The target is coiled-coil-helix-coiled-coil-helix domain-containing protein 7 from Xenopus tropicalis.

Target sequence: MMSRNRRMRDLDSNPCLEETDASTKCMDDNRYEKDLCTPYFVKYKNCRKFWNGIMVTRRREGTVPYMPTAEERKHILESMKSLPY

Starting nanobody sequence: QGQLVESGGGLVQPGGSLRLSCADAGDIENILNSAWYRQAPGKERELVARIYRNGYIVYADFVKGRFTISRDNAKSTLYLQMNSLKPEDTAMYYCARPASLGPFSFKVYWGQGTRVTVSA

Backbone model:
């Protein structure tokens, strides 16, 4: 399987790209048996849920951009007591 | 509790300096960052500066080089050193601490604000 190219501008606006790719790889590796890939789907779902919560919080604060950049997202995750996904 | 108390605001001439302080009188757990926001009359609230738990700092573009955010973890106190103040810096300044109540639940603790007026 060839490496996927990612555009730099997509990284700032699109959280959960790694989780999407991991889910895709799991399905490709397992003949599209989704039951074998449930942990990856749960991780993706929780990733989206977490960043939506952060976005709502930033909107309430008056912080733009509402979706943090890829760099700032690293620092947000490091500030959590434990990984949220 | 989550009670934040700002101080250090006042009236200052253009080019002057002020140091804002924000004391945390409570035991707010799971703080993600500590930040200063400001709101001028007729404008929306905007970020001034933020410091994350790991020490990473973000400044708004308008601040560049004039303000410095810092903290004293031993005293649970957040600071904003404001130098080279301009009339457009006139605003109510608020301290904020976003906290995680769970992996998908958040709350922002706010202070009451301290007024900064920059005028000749």
């Amino acid at each position: 399987m060839m490496s996927r190219n990612r555009r730099m501008r997509d990284l700032d606006s699109n959280p959960c790209l790694e989780e999407t790719d991991a889910s895709t790889k799991c399905m490709d590796d397992n003949r599209y048996e989704k039951d074998l890939c449930t942990p990856y789907f749960v991780k993706y779902k929780n990733c989206r849920k977490f960043w939506n919560g952060i976005m709502v919080t930033r909107r309430r604060e008056g912080t733009v951009p509402y979706m943090p950049t890829a760099e700032e997202r690293k620092h947000i995750l490091e500030s959590m007591k434990s990984l949220p996904y | 509790q989550g009670q934040l108390v700002e101080s250090g605001g006042g009236l200052v001439q253009p080019g002057g300096s002020l140091r804002l302080s924000c004391a945390d009188a409570g035991d707010i757990e799971n703080i993600l960052n500590s930040a200063w926001y400001r709101q001028a009359p007729g404008k929306e609230r905007e970020l001034v500066a933020r410091i994350y738990r790991n020490g990473y700092i973000v400044y708004a573009d308008f601040v560049k080089g004039r303000f410095t955010i810092s903290r004293d973890n031993a005293k649970s106190t957040l600071y904003l050193q404001m130098n080279s103040l301009k009339p457009e810096d006139t605003a109510m300044y608020y301290c904020a601490r976003p906290a995680s109540l769970g992996p998908f639940s958040f709350k922002v603790y706010w202070g009451q604000g301290t007024r900064v007026t920059v005028s000749a």

None of these binders has been made or assayed; all structures and effects on binding are predictions.

## Step 1: Y56E

Binder Y56, in CDR2, hydrogen-bonds to target E71 and lies against both E71 and H75. Replacing it with glutamate is predicted to be severely damaging. The mutant cannot be placed reliably on the target, and the starting design remains the parent. A likely reason is that the mutation removes an aromatic surface while bringing a negative charge next to E71.

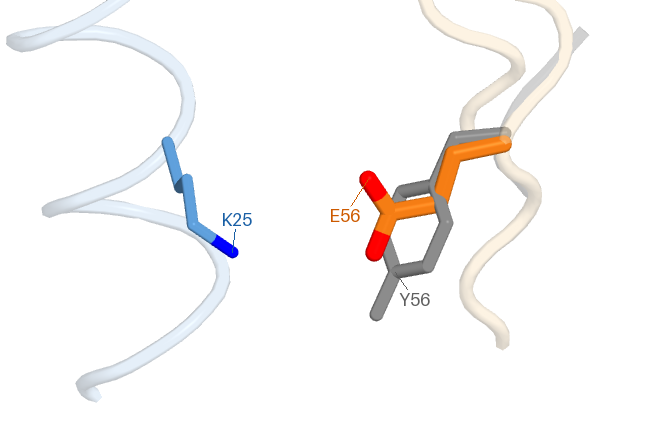
Y56E and target K25, with the parent superposed on the mutant's pose, the old side chain in gray, the new one in orange and the target residue in blue. Throughout, dashed lines are the polar contacts of just the one model drawn; the text follows the consensus of the predictions, so the two can differ.

## Step 2: P103R

In CDR3, binder P103 rests against P84, near the target's C-terminus. Arginine here is a predicted gain, and the mutant becomes the parent. R103 keeps the contact and adds a hydrogen bond to the P84 backbone, while binder F106 reaches target T57. The benefit may come from a long hydrogen-bond donor reaching a carbonyl that proline cannot engage.

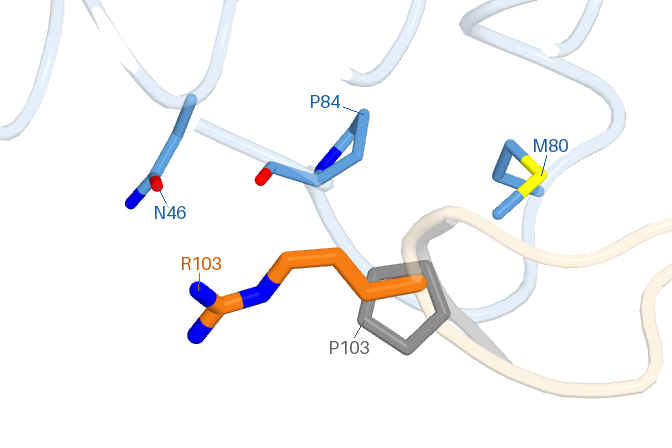
P103R with target N46, M80 and P84.

## Step 3: R53T

Binder R53, in CDR2, lies against target S79, with hydrogen bonds involving the backbone of each. The calculation strongly disfavors threonine, so the parent is kept. The nanobody adopts a different pose, in which T53 contacts and hydrogen-bonds to target L17 and D21. The lost contacts alone do not explain this move; a β-branched residue may suit the local loop shape poorly.

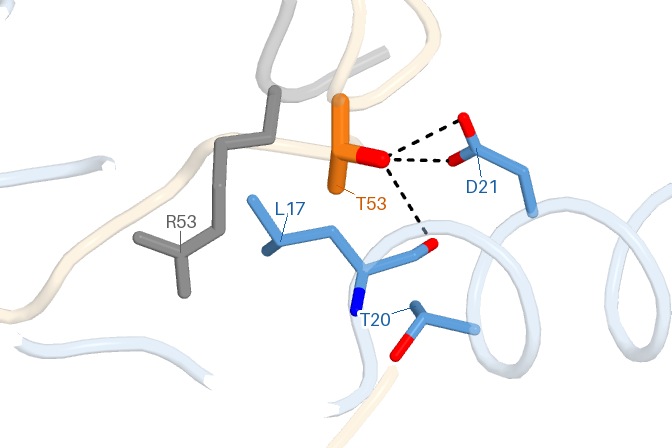
R53T with target L17, T20 and D21, the parent superposed on the mutant's pose.

## Step 4: N33G/S105T/V108T

Of these three binder residues, only V108 in CDR3 has a consistent partner, target E61. The combination leaves the score essentially unchanged and is not retained. T108 adds a hydrogen bond to E61, and binder E29 forms a salt bridge with target K81. Losses may offset these gains: binder L32 releases target S79, and binder R50 loses its salt bridge to target E72.

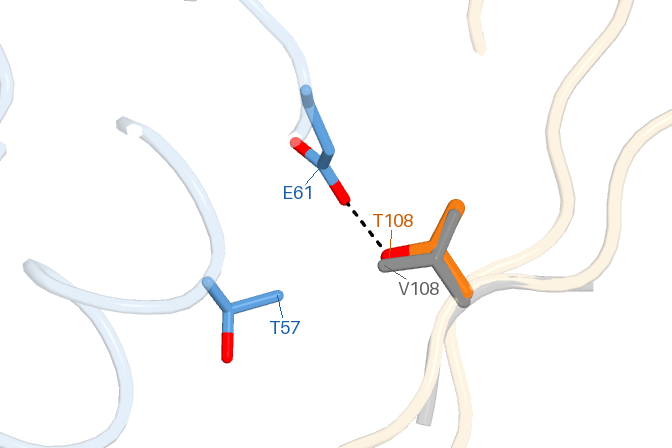
V108T with target T57 and E61.

## Step 5: N54T/P98L/S100A

Binder N54, in CDR2, hydrogen-bonds to target H75 and E78. In CDR3, P98 grazes target T57 and E61, and S100 sits against target M80. Together the mutations are predicted to improve binding, and all three enter the parent.

T54 keeps the bond to H75 and lies against H75 and E78, L98 remains marginal, and A100 still meets M80. Binder Y56 gains packing with target E71, while binder F106 loses target T57. Alanine may suit the nonpolar methionine better than serine does, but no single mutation can be credited.

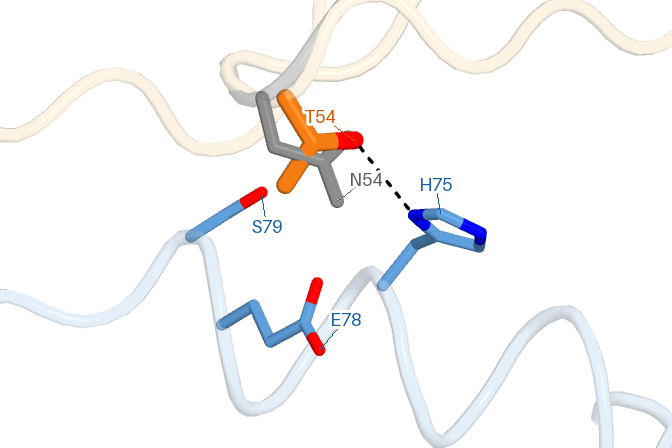
N54T with target H75, E78 and S79.

## Step 6: E29P/S105T/V108T

Binder E29 in CDR1 and S105 in CDR3 make no lasting contact, whereas V108 touches target E61. The triple mutant is neither favored nor disfavored by the calculation, and the parent stands. P29 and T105 stay clear of the target, and T108 again hydrogen-bonds to E61. That bond may do little more than repay the cost of taking a hydroxyl out of water.

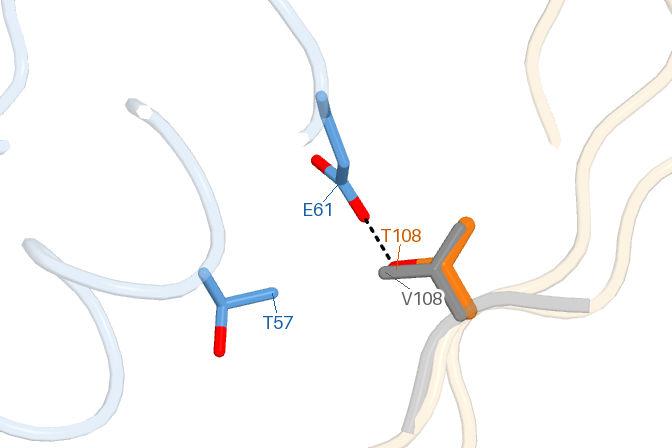
V108T beside target T57 and E61.

## Step 7: T54K

Binder T54 hydrogen-bonds to target H75 and lies against H75 and E78. Lysine is predicted to be tolerated, without advantage, and is not adopted. K54 touches E78 but forms no salt bridge and gives up H75. New hydrogen bonds from binder R53 to the target E78 backbone and from binder Y56 to target E71 may compensate.

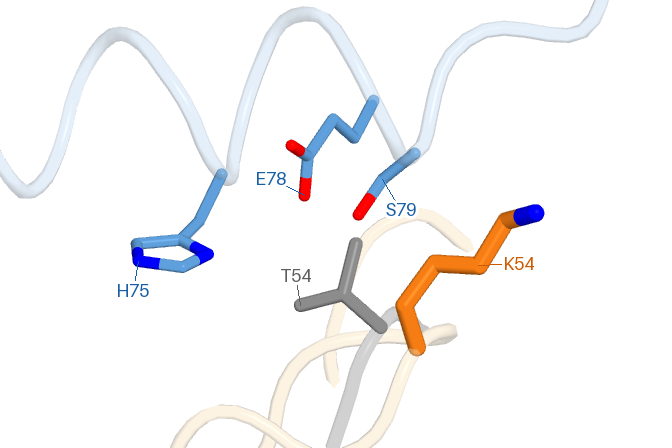
T54K with target H75, E78 and S79.

## Step 8: T54W/R103W/F106M

In the parent, T54 engages target H75 and E78, R103 bonds to the backbone of target P84, and F106 covers target F50, G53 and I54. Changing all three brings a large predicted loss, and the mutant is discarded. No dependable binding geometry emerges. Two bulky tryptophans may be hard to accommodate, and methionine lacks phenylalanine's flat face, but these effects cannot be separated.

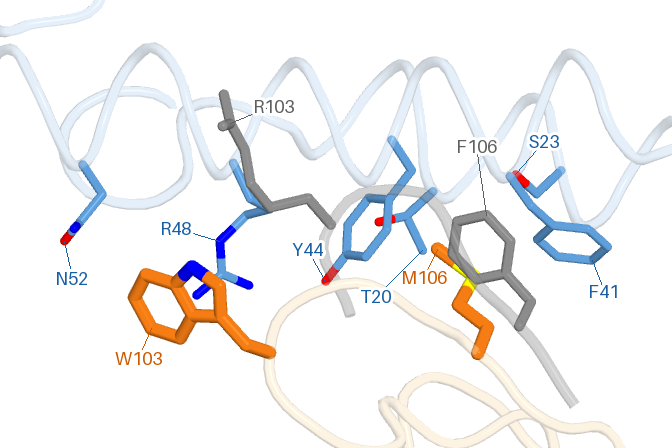
F106M and R103W with target T20, S23, F41, Y44, R48 and N52, the parent superposed on the mutant's pose.

## Step 9: S34T

Binder S34, in CDR1, has no regular partner on the target. With threonine the design scores about level with the parent, which is kept. T34 also stays off the target, although binder F106 regains target T57. An extra methyl group outside the contact surface apparently matters little by itself.

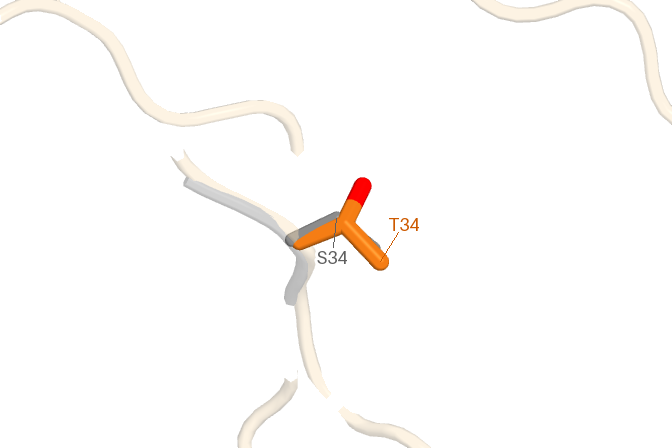
S34T, with no target residue near enough to be drawn.

## Step 10: L32S

Binder L32, in CDR1, leans on target S79 and M80. Serine makes no appreciable difference to predicted binding and is not carried forward. S32 only brushes target I76 and S79. The lost packing may be balanced in the binder's framework, where L47 gains a main-chain hydrogen bond with target G62 and a contact with T63.

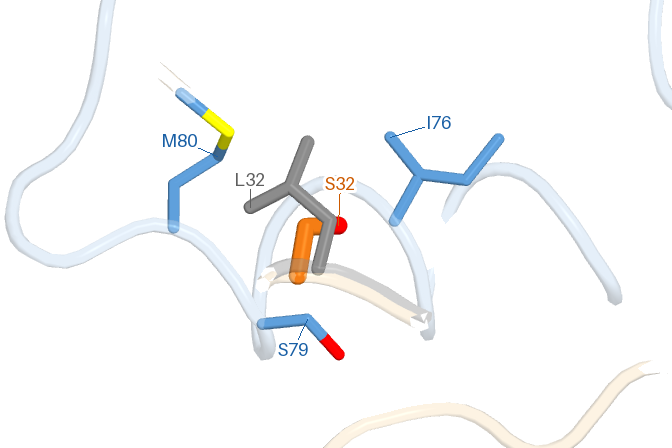
L32S with target I76, S79 and M80.

## Step 11: N33G/S34T/V108T

Binder N33 and S34 lack persistent contacts, and V108 rests on target E61. This combination is slightly superior by the score and becomes the parent.

T108 hydrogen-bonds to E61, while G33 and T34 remain off the target. Binder L47 and F106 gain contacts with target T63 and T57, respectively; binder R50 loses target T63 and E72, and binder Y52 loses target H75. Each mutation has already appeared in a neutral step, so the small benefit may depend on their combination.

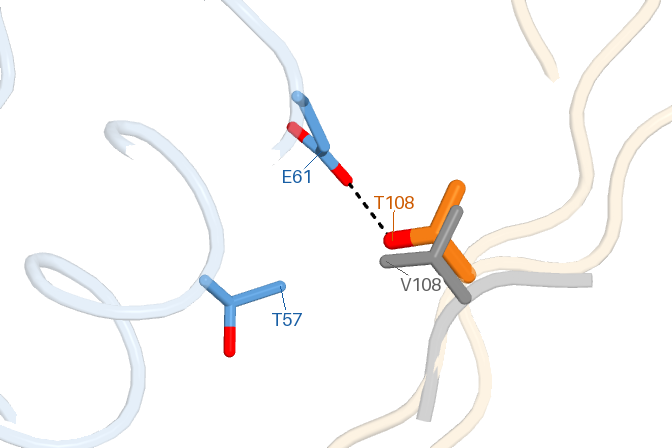
V108T shown with target T57 and E61.

## Step 12: E29D

Binder E29 makes only glancing contact with target K81. Shortening it to aspartate is neutral in the calculation, and the parent is unchanged. D29 is just as peripheral, though binder R53 adds a hydrogen bond to the target M80 backbone. Keeping the same charge at the rim probably disturbs little.

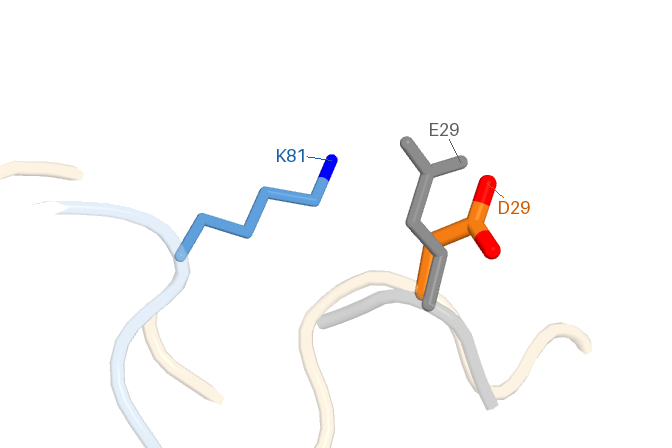
E29D with target K81.

## Step 13: Y52R

Binder Y52, in CDR2, hydrogen-bonds to target E72 and lies across E72 and I76. The arginine mutant is far inferior by the score and is dropped. Its position on the target is uncertain. Although arginine could in principle pair with E72, the site seems to depend on a ring that covers nonpolar I76 while presenting a hydroxyl to the carboxylate.

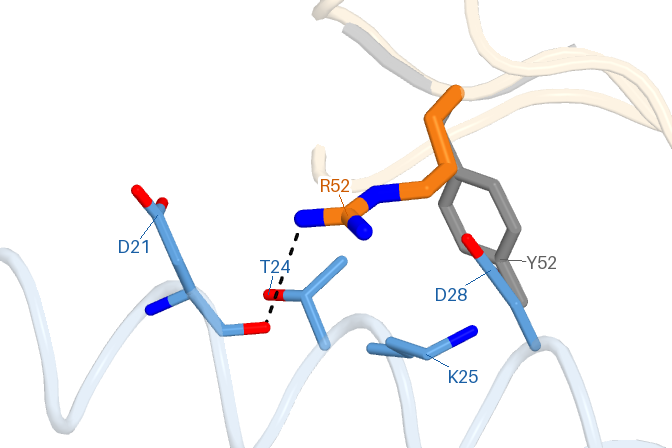
Y52R with target D21, T24, K25 and D28, the parent superposed on the mutant's pose.

## Step 14: G102L

Binder G102, in CDR3, just reaches target M80. Leucine brings neither a predicted gain nor a loss, so glycine stays. The new side chain finds no stable partner, which probably explains why its added surface is unproductive. Binder R103 loses its bond to target P84, while binder R53 gains one to the M80 backbone.

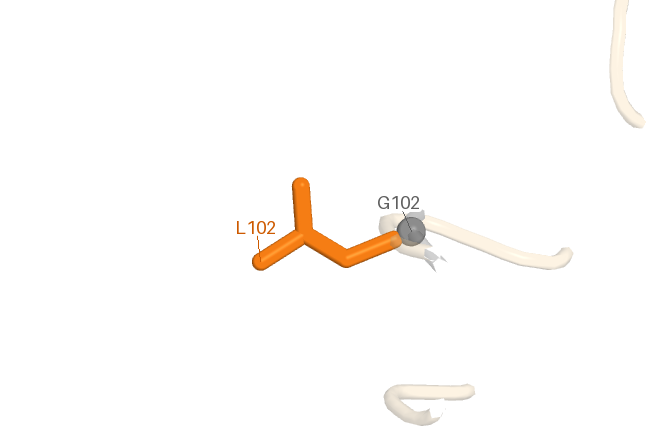
G102L, with no target residue close enough to show.

## Step 15: F104E

The ring of binder F104, in CDR3, contacts target N46, K49 and F50. Glutamate is predicted to be tolerated, with no gain, and the parent is retained. E104 touches only K49, and binder R103 loses its bond to target P84. Proximity to the positive lysine, or a new backbone bond between binder L47 and target G62, may make up the difference.

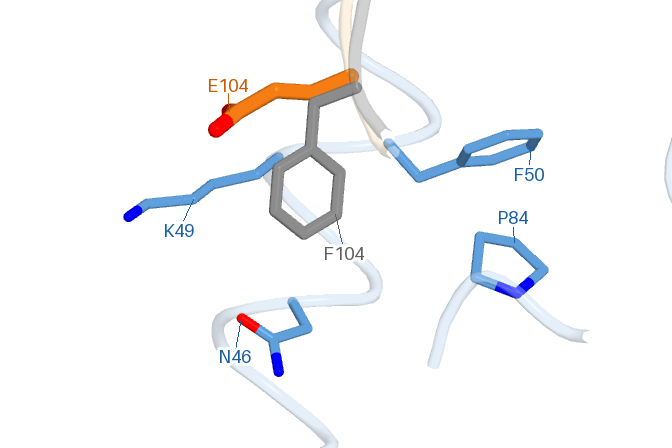
F104E with target N46, K49, F50 and P84.

## Step 16: R53G/T54V/F106I

Binder R53 and T54 hydrogen-bond to the target's S79 backbone and H75, respectively, and binder F106 spans target F50, G53, I54 and T57. The three mutations together are predicted to impair binding and are rejected.

Binder G53 scarcely reaches S79, V54 keeps its packing without the hydrogen bond, and I106 retains only target I54 and T57. Binder L32 also loses its backbone bond to S79. Reduced coverage of the target helix around G53 is a plausible cause, though it is not isolated here.

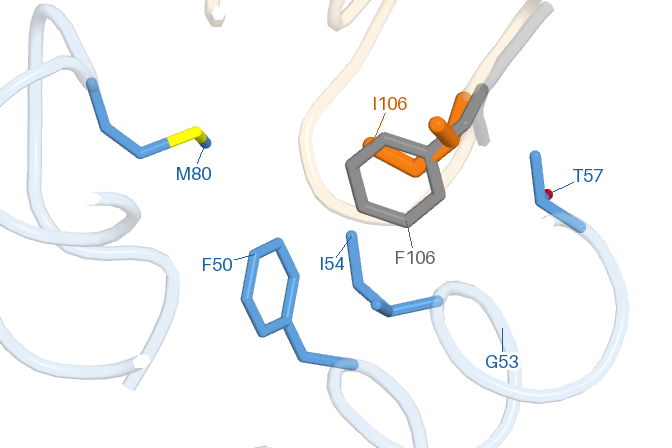
F106I with target F50, G53, I54, T57 and M80.

## Step 17: N30D

Binder N30, in CDR1, lies at the limit of contact with target K81. The score hardly moves with aspartate, and the mutation is not kept. D30 does form a salt bridge with K81, but an ion pair at the edge of an interface competes with water and probably yields little.

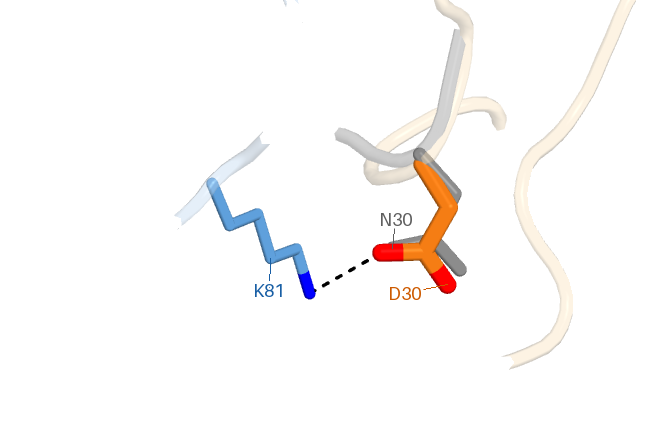
N30D with target K81.

## Step 18: I31P/T34S/R53G

Binder I31, in CDR1, grazes target S79, T34 has no consistent contact, and R53 lies against S79 and bonds to its backbone. The calculation rates the mutant on a par with the parent, which stays.

Binder G53 largely releases S79, but P31 settles against target S79 and M80, and binder L32 shifts to target I54 and I76. This repacking may substitute for the arginine. Alternatively, R53G may cost little, which would point to T54V or F106I in step 16.

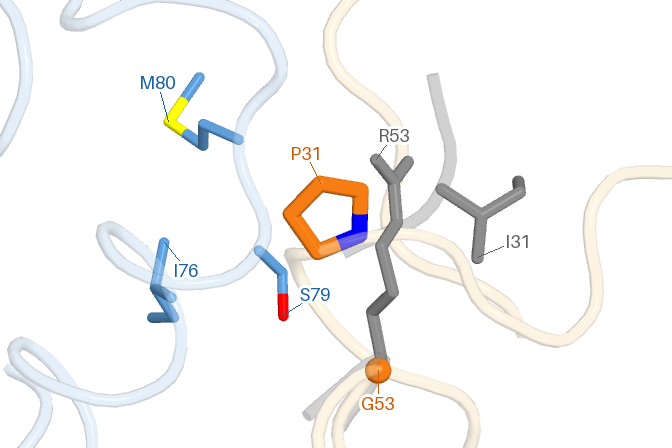
I31P and R53G with target I76, S79 and M80, the parent superposed on the mutant's pose.

## Step 19: E29Y/R50H/R53L

Binder E29 brushes target K81, and binder R53 engages target S79. Binder R50, in CDR2, forms a salt bridge with target E61 but sits near the like charge of target R58. Predicted binding is about the same after all three are replaced, and the parent is kept.

Y29 and H50 make no lasting contacts, L53 still lies against S79, and binder Y52 gains a hydrogen bond to R58. Relief of the repulsion may balance the lost salt bridge.

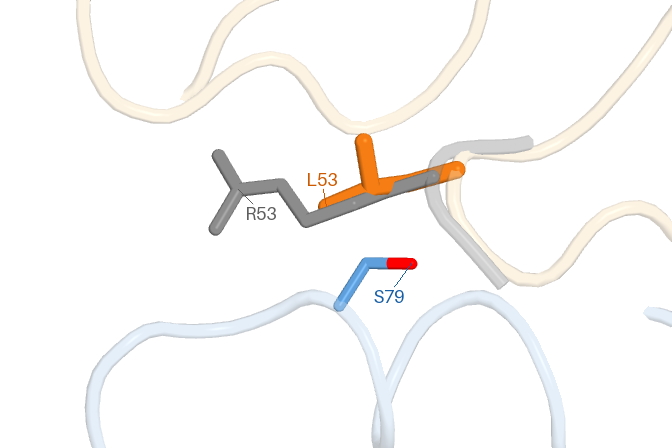
R53L with target S79.

## The resulting design and the target's preferences

The best design carries N33G/S34T/N54T/P98L/S100A/P103R/V108T, accumulated in steps 2, 5 and 11. It is far superior to the starting nanobody by the score, and its interface is modelled with confidence.

Final sequence: QGQLVESGGGLVQPGGSLRLSCADAGDIENILGTAWYRQAPGKERELVARIYRTGYIVYADFVKGRFTISRDNAKSTLYLQMNSLKPEDTAMYYCARLAALGRFSFKTYWGQGTRVTVSA

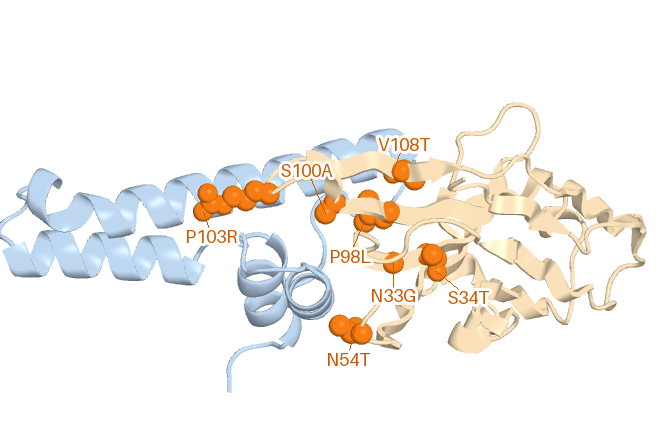
The whole final complex, with the target in pale blue, the binder in pale orange and side chains that differ from the start as orange spheres.

The predictions favor tyrosines at binder positions 52 and 56, lying along the target helix that bears E71, E72, H75 and I76. Between them, threonine at 54 supplies packing and a hydrogen bond, although lysine is tolerated. In CDR3, arginine at 103, reaching the target P84 backbone, is the only mutation predicted to be advantageous on its own. Phenylalanine at 106 appears worth keeping against target F50, G53, I54 and T57, though its replacements occur only in combinations.

Binder A100 against target M80 and binder T108 against target E61 are favored as parts of groups. Framework Y37, R45, L47 and W110 also engage the target from R60 to T63, but they are never varied, so their importance is untested.

The calculation disfavors glutamate at binder position 56, arginine at 52 and threonine at 53, as well as both combinations that replace T54 and F106 together. It is largely indifferent to the changes tried at 29, 30, 32, 102 and 104, even when they add a salt bridge. Overall, it favors a binder that preserves the aromatic contacts of CDR2 and offers a long hydrogen-bond donor to the target's C-terminal backbone.